# Reading a nanobody interface on the PAMR1 Sushi domain

A tyrosine on a short β-strand marked this site on the Sushi domain of human inactive serine protease PAMR1, its aromatic ring set among loops rich in glycine and asparagine. The binder was a nanobody (VHH). Every structure and binding outcome here came from computation rather than experiment.

Target sequence: RNCSDPGGPVNGYQKITGGPGLINGRHAKIGTVVSFFCNNSYVLSGNEKRTCQQNGEWSGKQPICIK

Starting nanobody: QVQLVESGGGLVQPGGSLRLSCAASGFTFSKYNMNWVRQPPGKGLEWVSGITYNGDIKTYADSVEGRFTIIRDNDKKMVYLQMTSLKTEDTAVYYCAKDSGENGEYPGNIEGETSEGQGTQVTVSS

Folding the sequences together gives this model.
Amino acid sequence: RNCSDPGGPVNGYQKITGGPGLINGRHAKIGTVVSFFCNNSYVLSGNEKRTCQQNGEWSGKQPICIK
Amino acid sequence: QVQLVESGGGLVQPGGSLRLSCAASGFTFSKYNMNWVRQPPGKGLEWVSGITYNGDIKTYADSVEGRFTIIRDNDKKMVYLQMTSLKTEDTAVYYCAKDSGENGEYPGNIEGETSEGQGTQVTVSS
């Protein structure tokens, strides 16, 4: 199983920072780690990282960037 | 190899306008969401705006909403950022960035390697 792209937060962005990465530029392989970043003056609320789990779902919840 | 070439920056007074351009090559442009990011002097990278692969959804950081417009042309493999009402805090190097995955629902998934290109410098100063 693989995970769909969770999307970056408004006023922030995400990057793949660990694990095997994407399959053919589409879906994240199990074990892929996505890290979340906020624009200057915003604070990340929620999980800093999410990992693609064996069930095809990302760990934790999508974070938000709040002022 | 993915290549993204930014242009259109310059020196402008507050309240001015600029249009940035990004020429893309080395990937199937029409399958990927695209983003503009910027790096202000001495600060971290900021996400500015994103547009879905087909252009249906455009998103903006709160700091630029209402002043900036993202535009794409899939036939020409171009992304643009139309900037108006520029402020000194908009001073930065601007980069266009490809999303990591195909046909994404949301922009903002910056691929780990943005172009090693120079970006385009925007300086807003009185």

Numbering ran sequentially along each chain, without an antibody scheme. In the starting model, the nanobody's framework residues Lys43, Gly44 and Glu46 met target Asn40, its Trp47 lay against target Gly12 and the tyrosine, Tyr13, and its Asp62 hydrogen-bonded to target Asn11. Its long third binding loop, CDR3, reached target Asp5, Tyr13, Gln14 and Gly25. Each mutant was built from, and compared with, the best design so far, called the incumbent.

## 1. E102L and I110F

In CDR3, Glu102 shared a backbone hydrogen bond with target Gly25, while Ile110 shared one with target Gln14 and rested against Tyr13. The double mutant was predicted to associate far less readily than the starting design. It had no reliable pose, so neither substitution could be singled out.

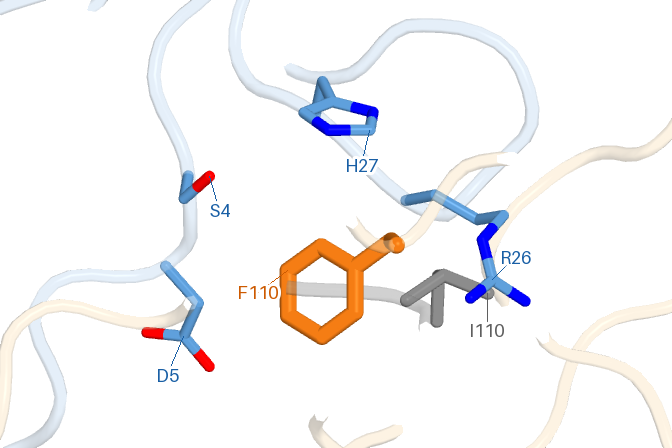
I110F near target Ser4, Asp5, Arg26 and His27 (blue), with the old binder overlaid on the new pose, the old side chain gray and the new one orange. The close-ups each come from a single predicted structure, whose polar contacts are dashed; the text counts only contacts that most of the models share.

## 2. G101F and E111H

Binder Gly101 only grazed target Leu22 and Gly25, and binder Glu111 had no lasting contact. The computed effect was strongly favorable for binding, and this mutant became the incumbent.

Phe101 nestled against target Asp5, Pro6, Leu22, Arg26, His27 and Ala28, whereas His111 found no steady partner. The ring plausibly covered a partly nonpolar surface that glycine had left open, although the gain belonged to the pair.

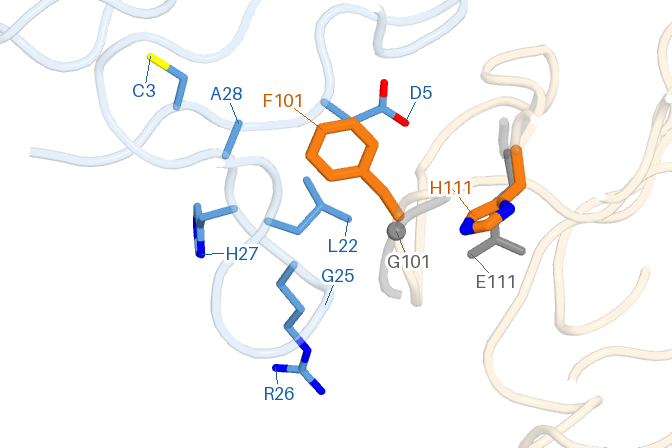
G101F and E111H, with target Asp5, Leu22, Arg26, His27 and Ala28.

## 3. E102Y

Binder Glu102 now lay against target Gly25 and Arg26, forming a salt bridge with the arginine. Owing to E102Y, the modelled complex weakened greatly.

Tyr102 kept the backbone bond and touched target Asn24, Gly25 and Arg26, but a neutral ring could not replace the charge pair. That loss probably mattered, and some framework contacts with target Asn40 also disappeared.

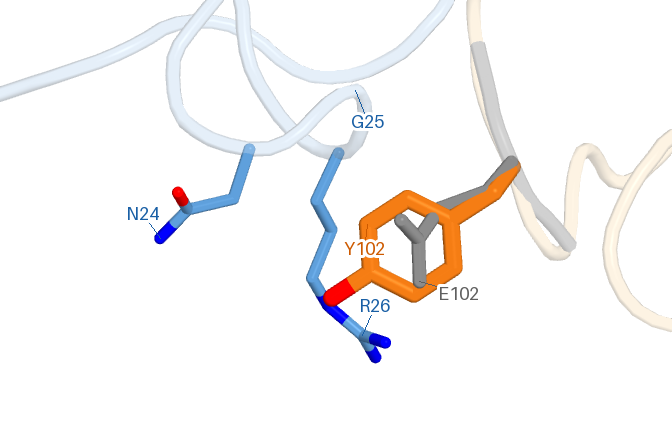
E102Y beside target Asn24, Gly25 and Arg26.

## 4. S100R

Binder Ser100 sat at the fringe of target Ile16, Leu22 and Gly25. Introducing S100R sharply decreased the predicted affinity.

Arg100 engaged those residues no better, while the framework lost two hydrogen bonds to target Asn40. A long, charged side chain probably suited these nonpolar neighbors poorly.

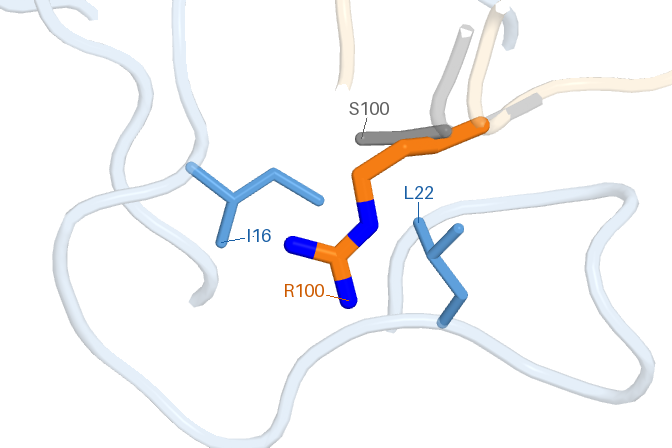
S100R with target Ile16 and Leu22.

## 5. N103Y

Binder Asn103 made only glancing contact with target Arg26. N103Y was expected to improve binding, and it was carried forward.

Tyr103 settled against that arginine. Aromatic rings often pair well with arginine's flat, charged end, which may have outweighed a few packing contacts lost elsewhere.

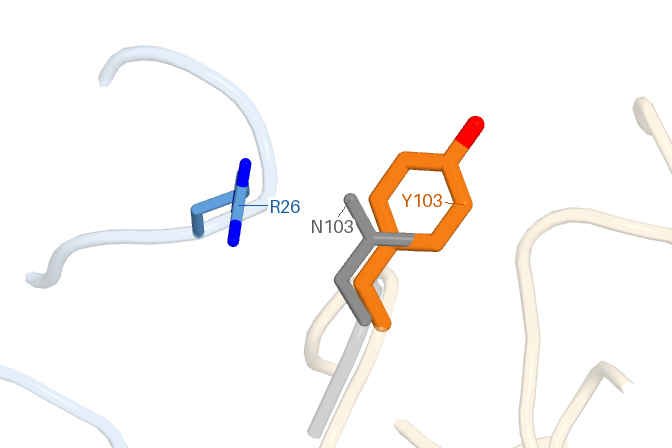
N103Y beside target Arg26.

## 6. S100R and F101G

Binder Ser100 was still peripheral, whereas Phe101 touched target Asp5, Pro6, Leu22, Arg26 and His27. This mutant was predicted to associate far less readily than the incumbent.

No dependable pose emerged. Removing the ring was a plausible cause, but S100R had already been costly alone.

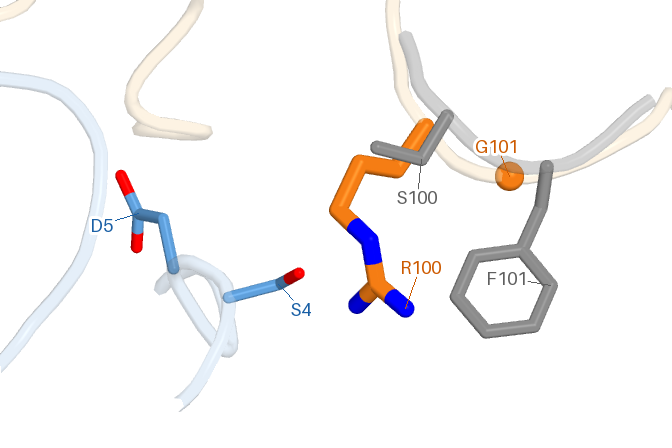
S100R and F101G near target Ser4 and Asp5, with the old binder overlaid.

## 7. D99S

Binder Asp99, at the base of CDR3, lay close to another negative charge, target Asp5. The predicted effect of D99S was favorable, and it joined the incumbent.

Ser99 made no lasting target contact, so relief of charge repulsion was the likely benefit. Elsewhere, binder Trp47 gained target Val10 and Asn11, and binder Phe101 exchanged target His27 for Ile16.

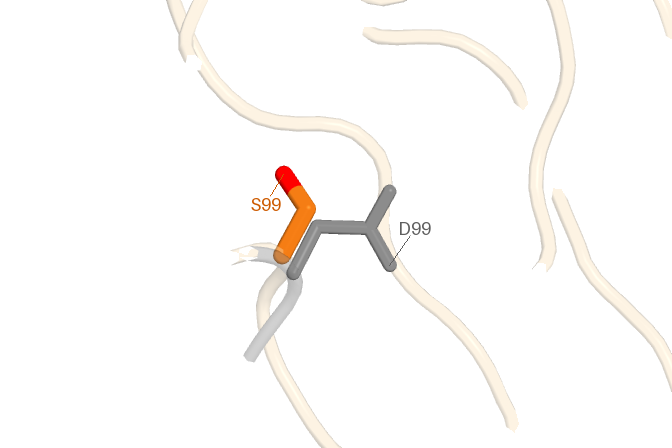
D99S, with no target residue near enough to draw.

## 8. T52S and F101N

Binder Thr52, in CDR2, had no regular partner, while Phe101 covered target Asp5, Pro6, Ile16, Leu22 and Ala28. With both substitutions, the modelled complex weakened greatly.

The pose was too uncertain to interpret. Lost aromatic packing may have contributed, but this mutant could not separate the two changes.

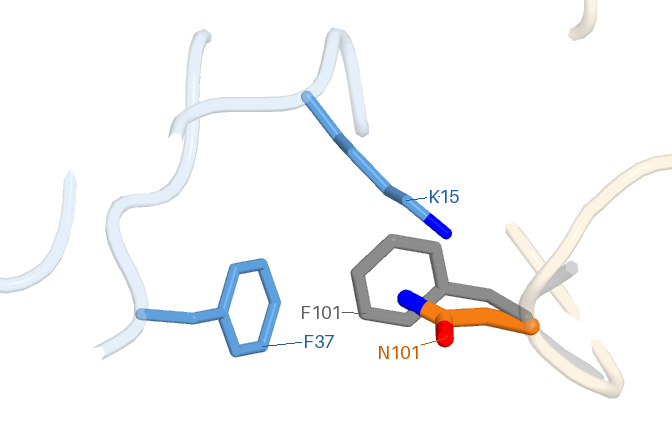
F101N near target Lys15 and Phe37, with the old binder overlaid.

## 9. N109V

Binder Asn109 lay against target Gln14 and hydrogen-bonded to it. Introducing N109V greatly decreased the computed affinity.

Val109 touched target Gly7 and Gly8 instead. Valine's side chain cannot form hydrogen bonds, and the new packing apparently did not repay the lost polar contact.

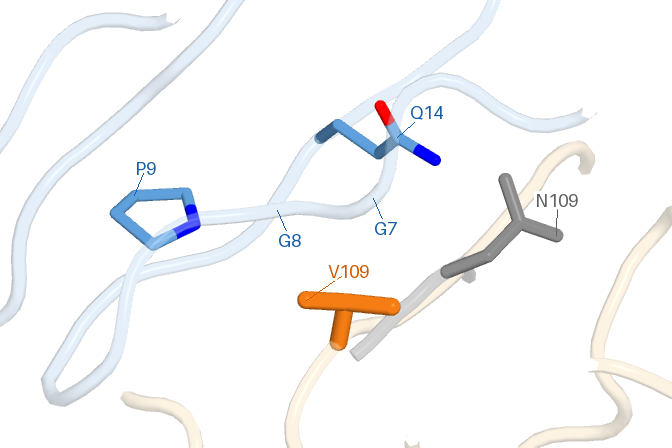
N109V with target Gly7, Gly8, Pro9 and Gln14, and the old binder overlaid.

## 10. E102V and I110P

Binder Glu102 contacted target Gly25 and Arg26, and binder Ile110 contacted target Tyr13 and Gln14. Together, the substitutions were expected to weaken binding severely.

Both positions kept their backbone bonds, but Pro110 no longer leaned on target Tyr13, and Val102 offered target Arg26 no opposite charge. Either loss could have been responsible.

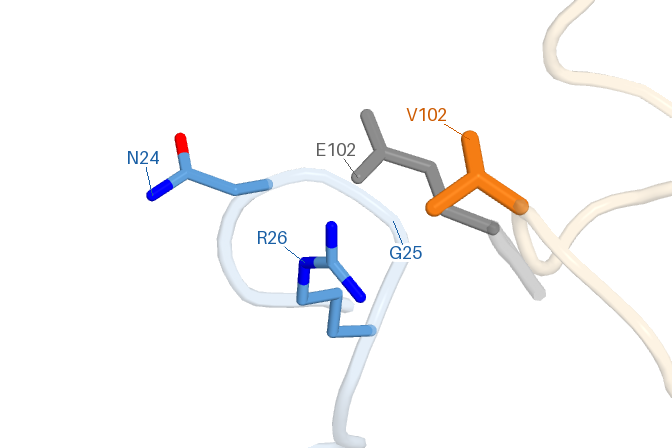
E102V beside target Asn24, Gly25 and Arg26.

## 11. G104R

Binder Gly104 scarcely reached target Asp5. The G104R mutant was predicted to associate far less readily than the incumbent.

Arg104 lay against target Asp5 and Pro6 and hydrogen-bonded to their backbone, yet binder Gly44, Trp47 and Phe101 each lost a contact. Replacing a flexible glycine may have reshaped the loop at the expense of the wider interface.

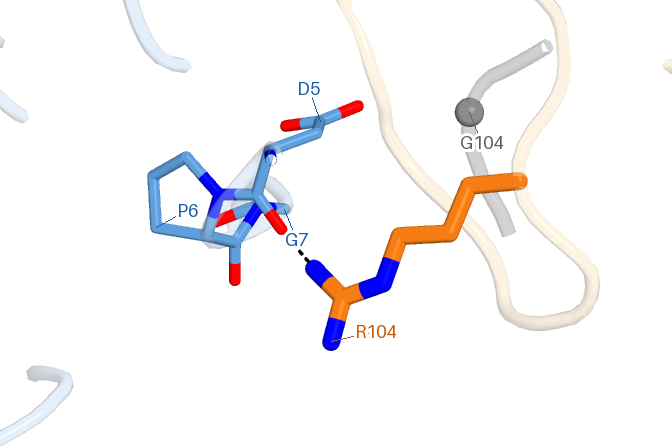
G104R with target Asp5, Pro6 and Gly7.

## 12. S100F

Binder Ser100 only brushed target Ile16, Leu22 and Gly25. The computed effect of S100F was strongly unfavorable.

Phe100 reached target Lys15 and Ile16, but its neighbor Phe101 lost target Ile16 and Ala28, and binder Pro107 lost a backbone bond to target Gly8. Since both arginine and phenylalanine fared badly here, bulk was a likelier problem than charge alone.

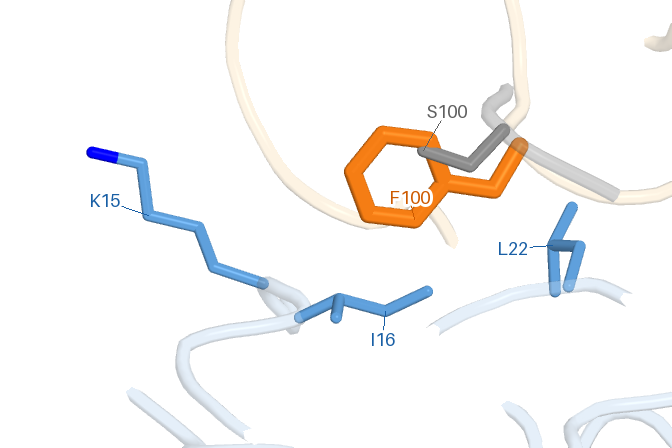
S100F with target Lys15, Ile16 and Leu22.

## 13. I110W

Binder Ile110 combined packing against target Tyr13 with a backbone bond to Gln14. Owing to I110W, the predicted complex became much weaker.

Trp110 spread over target Gln14, Lys15, Ile16 and Val34 but gave up both original interactions. The large ring probably pulled the loop out of alignment with the target strand.

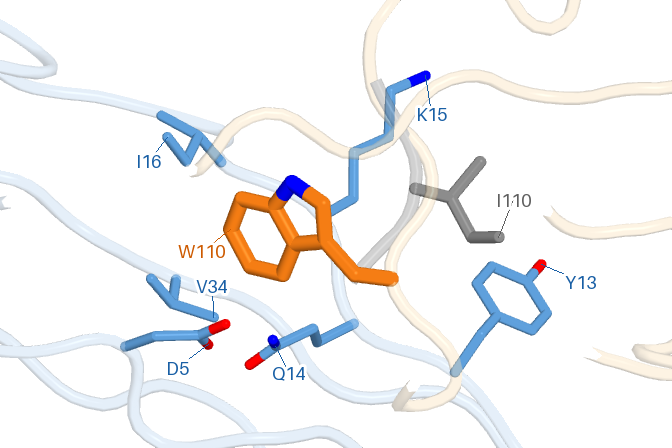
I110W with target Tyr13, Gln14, Lys15, Ile16 and Val34.

## 14. S100R and F101G

This pair recurred, now alongside Ser99. Binder Ser100 remained marginal, and Phe101 covered target Asp5, Pro6, Ile16, Leu22 and Ala28. Introducing the pair again decreased the predicted affinity steeply.

There was no trustworthy pose to inspect, but removing the charge at binder position 99 had evidently not made the combination tolerable.

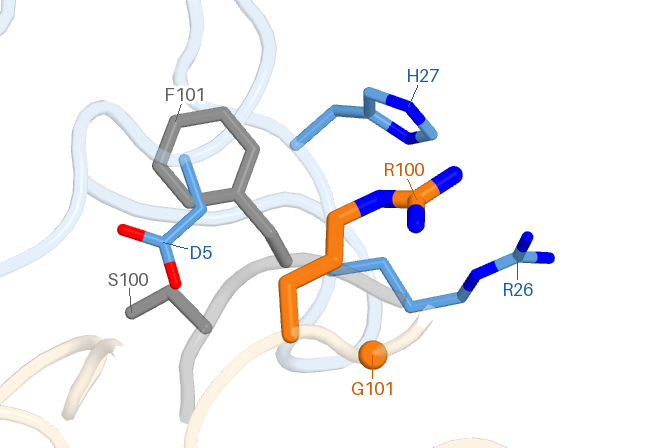
S100R and F101G near target Asp5, Arg26 and His27, with the old binder overlaid.

## 15. F101N

Here binder Phe101, which spanned the patch around target Pro6, Ile16 and Leu22, was changed alone. F101N was expected to weaken binding.

Asn101 still touched target Asp5 and Leu22 and hydrogen-bonded to the backbone of Arg26, but lost Pro6, Ile16 and Ala28. This isolated the value of phenylalanine and suggested that broad nonpolar packing was worth more here than an added hydrogen bond.

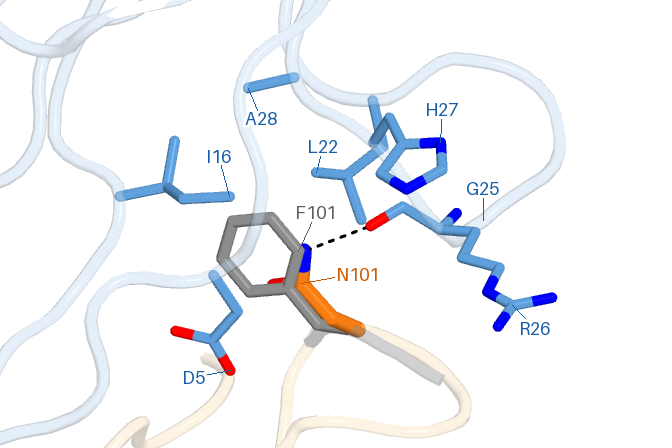
F101N with target Asp5, Ile16, Leu22, Arg26 and Ala28.

## 16. Y106T

Binder Tyr106 skimmed target Asp5 and Gly7. The Y106T mutant was predicted to associate about as readily as the incumbent, and it was not carried forward.

Thr106 stayed equally peripheral, suggesting that the ring had contributed little to the interface.

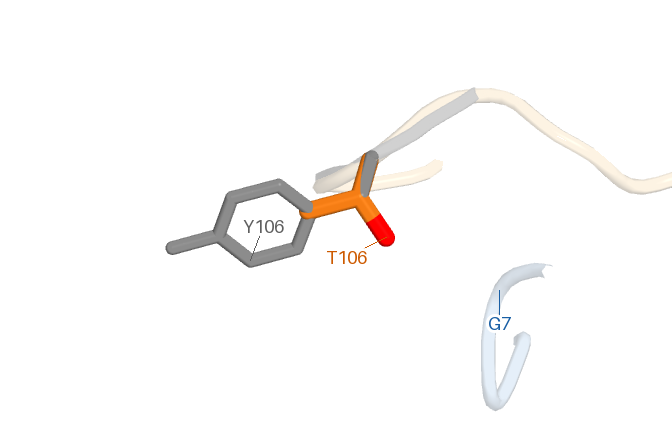
Y106T near target Gly7.

## 17. F101N and Y103G

Binder Phe101 occupied the patch around target Leu22, and binder Tyr103 rested on target Arg26. The computed effect of replacing both was strongly unfavorable.

No convincing pose was found. The penalty exceeded that of F101N alone, consistent with a contribution from the tyrosine's packing or with glycine loosening the loop.

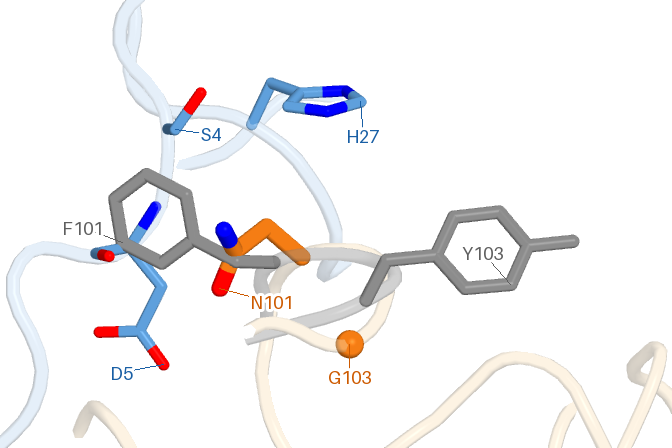
F101N and Y103G near target Ser4, Asp5 and His27, with the old binder overlaid.

## 18. G108Y

Binder Gly108 shared a backbone hydrogen bond with target Gln14. Owing to G108Y, the modelled complex weakened greatly.

Tyr108 bonded to the backbone of target Gly8 instead and lay along Gly8, Pro9 and Val10, while binder Pro107 lost its own bond to that glycine. The original arrangement probably left no room for a large side chain.

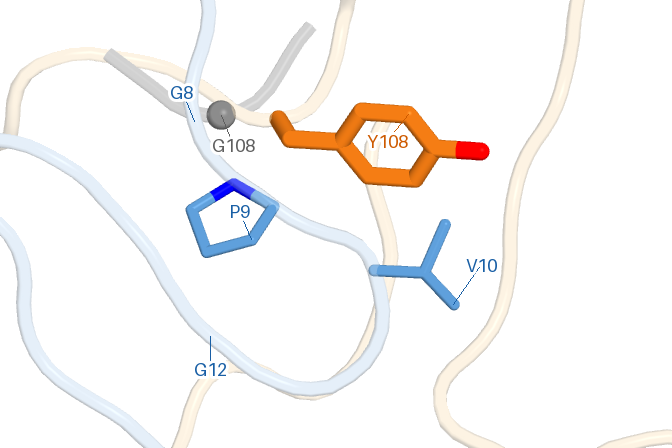
G108Y with target Gly8, Pro9, Val10 and Gly12.

## The resulting design

The best design was mutant 7, carrying D99S, G101F, N103Y and E111H. It was predicted to bind far better than the starting nanobody, and its interface was modelled with confidence.

Final nanobody: QVQLVESGGGLVQPGGSLRLSCAASGFTFSKYNMNWVRQPPGKGLEWVSGITYNGDIKTYADSVEGRFTIIRDNDKKMVYLQMTSLKTEDTAVYYCAKSSFEYGEYPGNIHGETSEGQGTQVTVSS

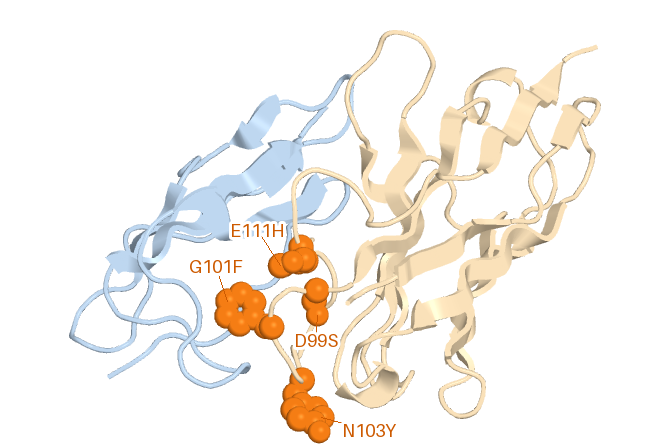
The whole final complex, with the target pale blue, the binder pale orange and side chains that differ from the start as orange spheres.

## What this target wanted from a binder

The predictions favored phenylalanine at binder position 101, covering target Asp5, Pro6, Ile16, Leu22 and Ala28. Around target Arg26, they favored an acidic residue at binder position 102 and tyrosine at 103. Near target Asp5, a small neutral residue at binder position 99 did better than an acid.

Along the target strand, they favored keeping binder Gly108 for its backbone bond to target Gln14, the amide of Asn109 for hydrogen bonding to the same residue, and a medium-sized hydrophobic Ile110 against target Tyr13. Framework Lys43, Gly44, Glu46, Trp47 and Asp62 held target Val10 to Tyr13, Asn39 and Asn40, although none was varied. Binder position 106 tolerated threonine, and His111 was never tested alone.

The predictions disfavored bulky side chains at binder positions 100, 104, 108 and 110, and the loss of the ring at 101, the charge at 102 or the amide at 109. New local contacts seldom helped when the backbone bonds and packing already in place were given up for them.